Biochemist: A phenylalanine juts from a helix at this site on our target, a DUF3211 domain-containing protein from Sulfolobaceae.

The target sequence is MLVEKDVRISHEWNAIIEILSDPYFTLPRLFPPIKKVNRNGESFECEGKFVGMRFTMRGNIYRSTDLITFIFSLRAGGGLGNGKLMINSESEVLKLIFSYEGWMNRFSKTFFMSKWFDNFAKNLNEEIRLERIRRKI

The starting minibinder, 90 residues long, is SEEEVAKLKEDIADHAQDVSYLKDYRAFLKRFIRKTKRELKEAREAGSSGKRIRKLEDILEGAKEYLARTKRLLKKAKRKLKETKERLAQ

Predicted starting complex, target first:
Amino acid sequence: MLVEKDVRISHEWNAIIEILSDPYFTLPRLFPPIKKVNRNGESFECEGKFVGMRFTMRGNIYRSTDLITFIFSLRAGGGLGNGKLMINSESEVLKLIFSYEGWMNRFSKTFFMSKWFDNFAKNLNEEIRLERIRRKI
Amino acid sequence: SEEEVAKLKEDIADHAQDVSYLKDYRAFLKRFIRKTKRELKEAREAGSSGKRIRKLEDILEGAKEYLARTKRLLKKAKRKLKETKERLAQ
């Protein structure tokens, strides 16, 4: 699946790039079932639980002047998934592009991943505001 | 202990989240099934190809199977939530 949204944002890219590229901020907000995040440099590992099924996620973070990319794989039971989140800065707009394939079934994947992505995008401006206050930036 | 209470509260939150996810998914599947039934009825009345009708029938059967599974999972999640709340109350 592939979904896109544009989010008008009231924050300067330079002020928030460290927040958006931080897996401790972004991943649990993109995937609410994530319970734990561990970062090791440009890599990350996550653990979570969804409807009684434990899963793990492993991935890398890539960033450039105006683009952040999270690339990850997910293992749940006997199933595998692969996903990508791109956050592209264009003036006062963040272009969010999310793709995901594999685990879950096609109905669950379309419903949950789209719903979680939509909520992530909807809440992003306010969540960034709160995080800037917490980090005093 | 405070650690045991904290774990039970975390489990309750997890089970409540599962119940919420499954209720939303059940509602989605019910709407999707109603929509697909209408599309199938309209396709039959319009004399659509056998390939299109068979495709719609296969989609409908798959969605019904997931709805039945979702109902069973929801019942299980509700039971786990109740049991965990009872353990916390002891």

Structural biologist: That is the target's F107, on a helical stretch with F111, F112 and K115. The binder's first helix lies across this stretch and nearby loops, while its second reaches F107. Every structure and outcome here is computed rather than measured.

Biochemist: After F28W, does the binder bind more or less avidly?

Structural biologist: More avidly, by prediction, so this design becomes the baseline. On the first helix, phenylalanine touches only the target's F111, whereas tryptophan spans F107, T110 and F111. The binder's I59 and A63 also gain contact with F107. The broader ring probably covers this greasy surface more fully.

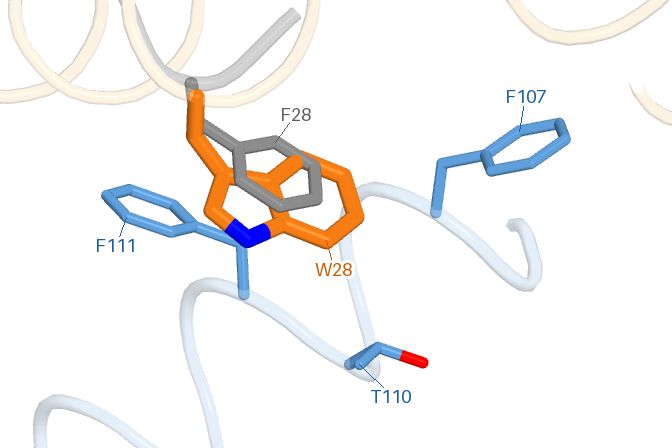
F28W beside target F107, T110 and F111, with the old side chain gray, the new one orange and target residues blue. Dashes in these pictures mark polar contacts in a single prediction; only those that persist from model to model count as bonds in the text.

Biochemist: Would D18H hurt how the binder sticks?

Structural biologist: Yes, it's predicted to hurt badly. D18, on the first helix, rests against the target's V51 and hydrogen-bonds to its backbone. With histidine no reliable pose emerges, perhaps because the ring is too bulky beside that loop.

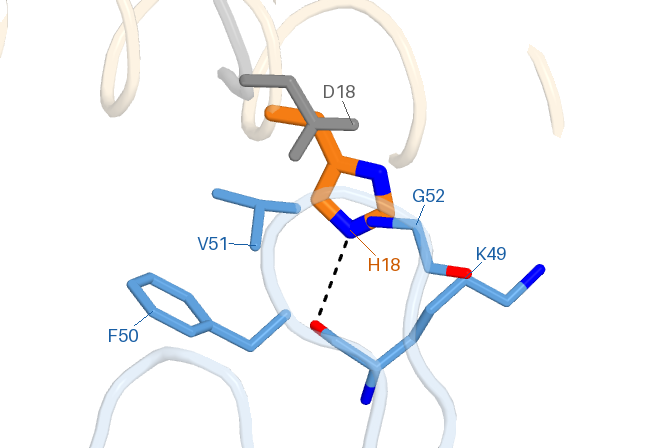
D18H with target K49, F50, V51 and G52.

Biochemist: Should Y25K be considered a downgrade from the baseline?

Structural biologist: Yes, a severe predicted downgrade. The first helix's Y25 nestles among target F107, S108, F111 and F112 and hydrogen-bonds to the S108 backbone. Lysine leaves the binder's placement uncertain, plausibly because a flexible, charged chain suits that aromatic cluster poorly.

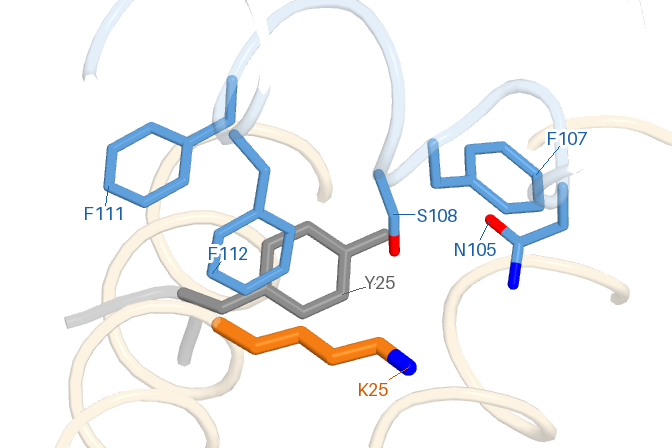
Y25K amid target F107, S108, F111 and F112.

Biochemist: Does Q17Y favor or disfavor binding?

Structural biologist: It strongly disfavors predicted binding. Q17, on the first helix, has no consistent target contact in the baseline, yet the tyrosine design finds no trustworthy pose. The contacts don't explain this.

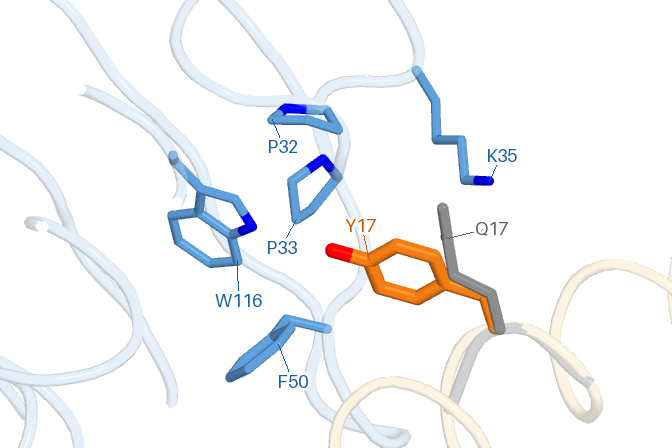
Q17Y laid onto the earlier design's pose, near target P32, P33, K35, F50 and W116.

Biochemist: Could D18V give a tighter hold?

Structural biologist: No, a much looser hold is expected. Valine still touches the target's V51 but cannot hydrogen-bond to its backbone. Binder Y21 also loses target W116, and binder I59 loses target F107.

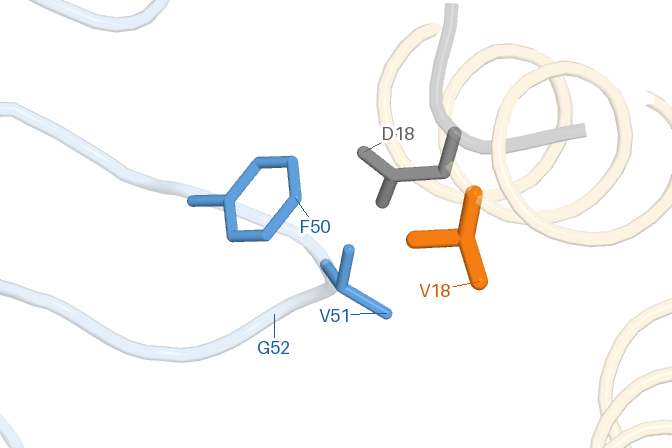
D18V beside target F50, V51 and G52.

Biochemist: And with D18A, is binding more or less avid?

Structural biologist: Apparently neither; predicted binding looks unchanged, and D18 stays. Alanine keeps the target's V51 and suffers the same losses as valine, though binder Y21 now touches V51 too. The hydrogen bond therefore seems dispensable, and valine's trouble may be its branched shape.

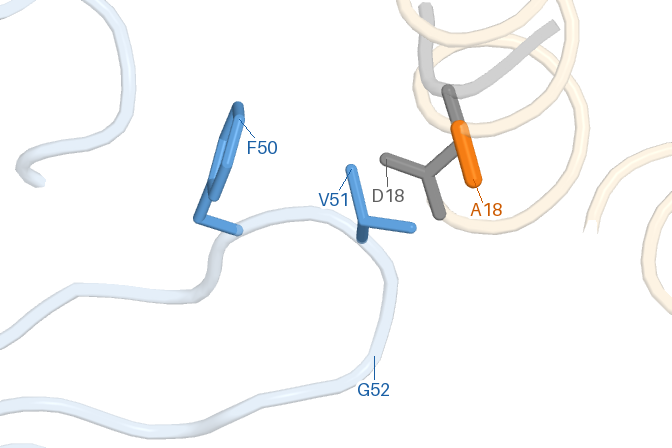
D18A beside target F50, V51 and G52.

Biochemist: Would I59D hurt binding?

Structural biologist: No, it's actually predicted to help, and it joins the baseline. This second-helix position trades contact with the target's F107 for a salt bridge to R106, while binder W28 loses target T110. Pairing the charges may outweigh the lost packing.

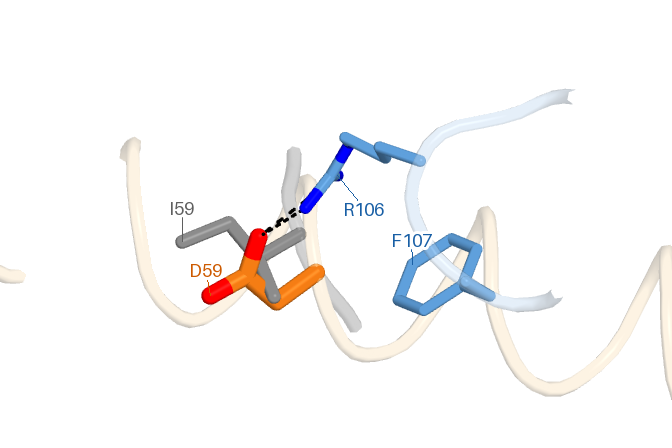
I59D with target R106 and F107.

Biochemist: Is A63M a downgrade?

Structural biologist: Yes, a large one in the predictions. Both side chains reach the target's F107 from the second helix. Binder Y25 gains a hydrogen bond to target S108, but binder K55 comes near the likewise positive target R106. Crowding and repulsion may both contribute.

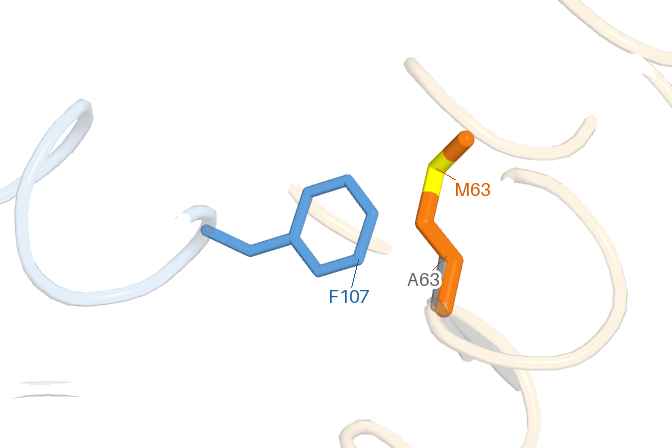
A63M beside target F107.

Biochemist: Does F32M favor binding or disfavor it?

Structural biologist: It disfavors binding, as modelled. F32, on the first helix, lies against the target's F107, whereas methionine makes no lasting contact. Binder Y25 again gains a hydrogen bond to target S108, apparently too little to replace the packing between rings.

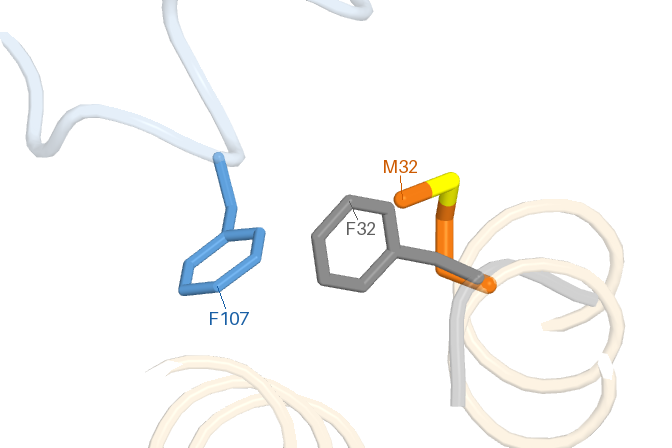
F32M beside target F107.

Biochemist: Could A63V tighten the hold?

Structural biologist: No, the computed hold is looser. Valine touches the target's F107 just as alanine does, so the contacts offer no explanation. Space may be tight, and valine is also less comfortable in a helix.

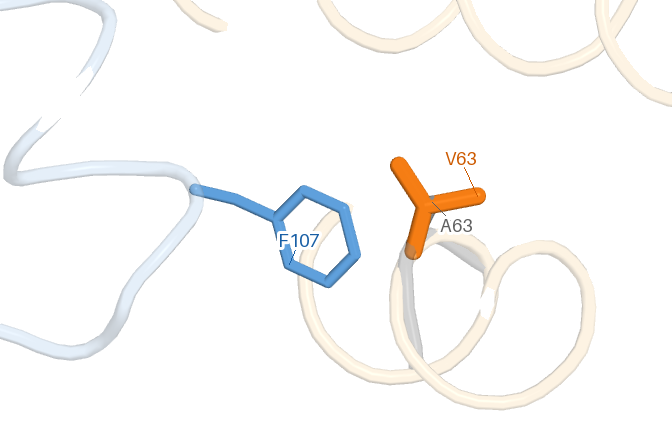
A63V next to target F107.

Biochemist: After Y25N, does the binder bind more or less avidly?

Structural biologist: Far less avidly, the prediction suggests, with no dependable pose. Asparagine is probably too short and polar to replace tyrosine's packing among the target's phenylalanines or its reach to the S108 backbone.

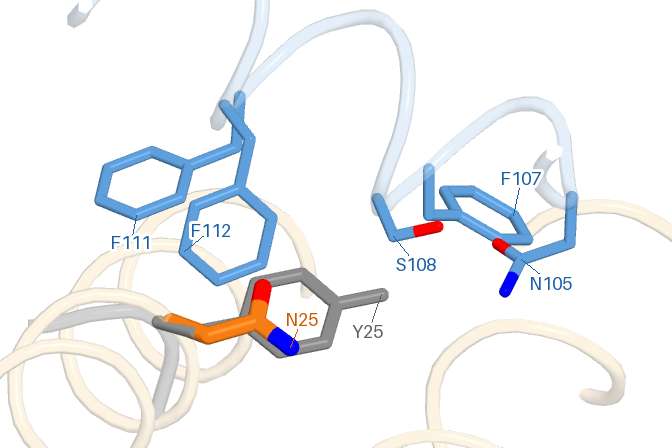
Y25N laid onto the earlier design's pose, amid target F107, S108, F111 and F112.

Biochemist: Would Y66E hurt how it sticks?

Structural biologist: No, it's expected to help, and it carries forward into the baseline. On the second helix, tyrosine leans on target N105 and F107. Glutamate keeps the F107 contact and hydrogen-bonds to N105, while binder W28 regains target T110. A carboxylate on a long stem seems to suit this partly polar edge.

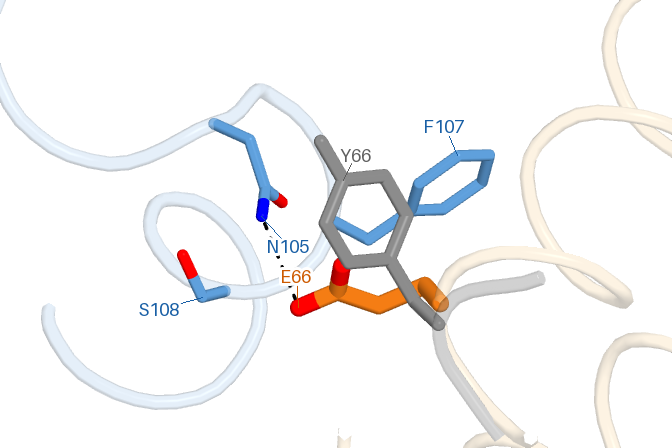
Y66E with target N105, F107 and S108.

Biochemist: Should we count D18S as a downgrade?

Structural biologist: No, it's predicted to be a lateral move, so the baseline stands. Serine touches the target's V51 without the backbone hydrogen bond, and binder Y21 loses target W116. As with alanine, being small appears sufficient.

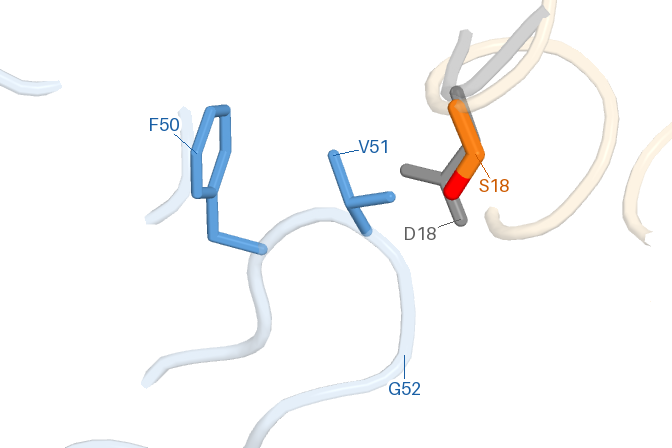
D18S beside target F50, V51 and G52.

Biochemist: Is A63W favorable or unfavorable for binding?

Structural biologist: Highly unfavorable, by prediction. Tryptophan still meets the target's F107, but binder F32 loses that ring and binder D24 loses its salt bridge to target K115. The bulk probably pushes other contacts apart.

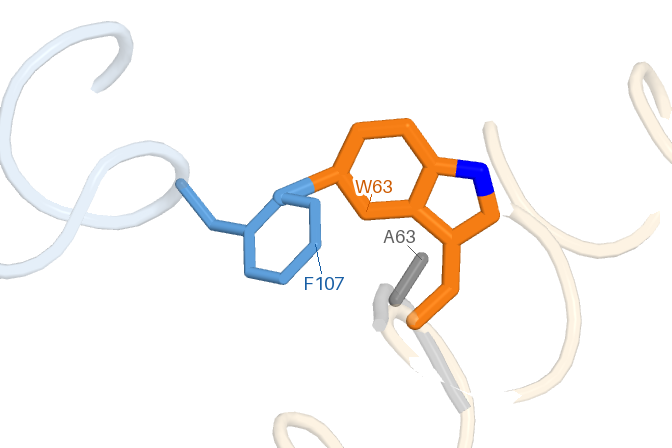
A63W beside target F107.

Biochemist: Could D24F give a firmer grip?

Structural biologist: No, the modelled grip weakens. Both residues touch the target's F111 from the first helix, but only aspartate pairs with K115. Losing that salt bridge is the likely cost.

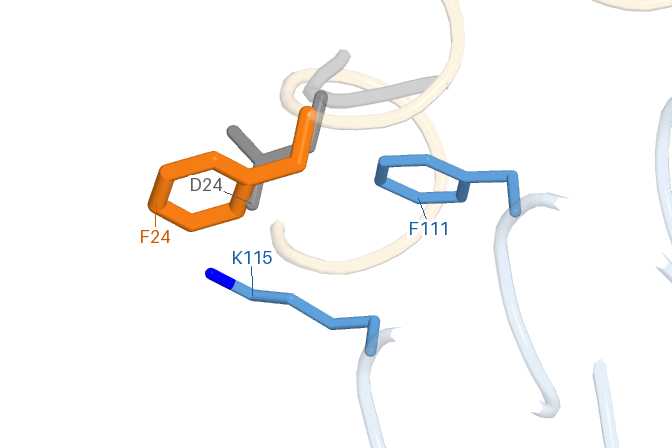
D24F with target F111 and K115.

Biochemist: Does E66D make binding more or less avid?

Structural biologist: Much less avid, as computed. Aspartate gives up target N105 and F107 and only grazes R106, and the pose shifts. Binder W28 loses target F107 and T110, and binder F32 loses F107. Binder L22 and L73 reach F107 instead, and binder Q17 hydrogen-bonds to target K35, without making up the difference. Since the charge is unchanged, length probably matters.

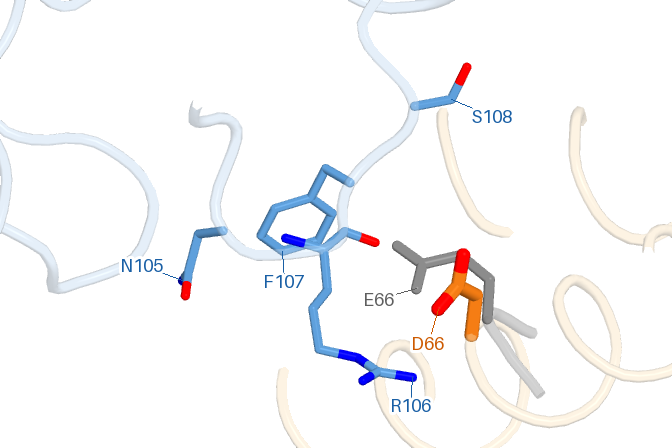
E66D with target N105, R106, F107 and S108.

Biochemist: Would the reverse mutation D59I hurt?

Structural biologist: No, no real effect is predicted, and D59 stays. Isoleucine only brushes target R106 and F107, but binder D58 takes over the salt bridge to R106. That may be why reversing an earlier gain costs so little here.

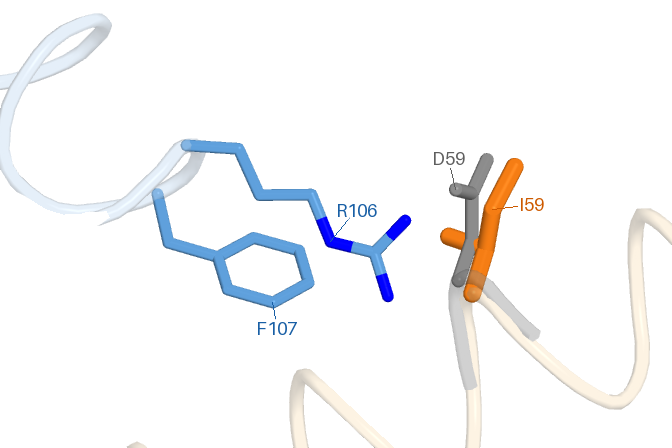
D59I with target R106 and F107.

Biochemist: Which design is best overall?

Structural biologist: The one carrying F28W, I59D and Y66E. It is predicted to bind far better than the start, with a confidently modelled interface.

Its sequence is SEEEVAKLKEDIADHAQDVSYLKDYRAWLKRFIRKTKRELKEAREAGSSGKRIRKLEDDLEGAKEELARTKRLLKKAKRKLKETKERLAQ

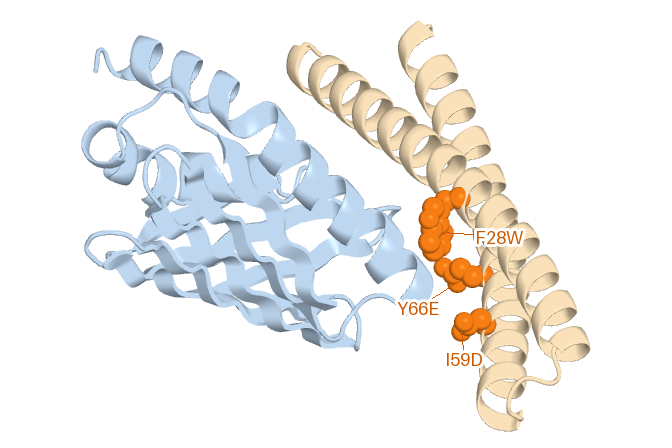
The whole final complex, with the target pale blue, the binder pale orange and side chains that differ from the start as orange spheres.

Biochemist: So what does this target want from a binder?

Structural biologist: The predictions favor aromatic rings from the binder's first helix around the target's F107, F111 and F112: tyrosine at 25, tryptophan at 28 and phenylalanine at 32. Binder Y21 extends that cover toward target F50 and W116, though no mutation tests it.

Around this core they favor acidic side chains that can reach a partner. Binder D24 pairs with target K115, an aspartate at binder position 59 or 58 pairs with target R106, and binder E66 has the length to meet target N105.

They also favor small residues at two binder positions: alanine at 63, and aspartate, alanine or serine at 18. The changes to avoid are anything larger at 63, valine or histidine at 18, tyrosine at 17, removing the ring at 25 or 32, swapping the charge at 24 for a ring, and shortening the glutamate at 66.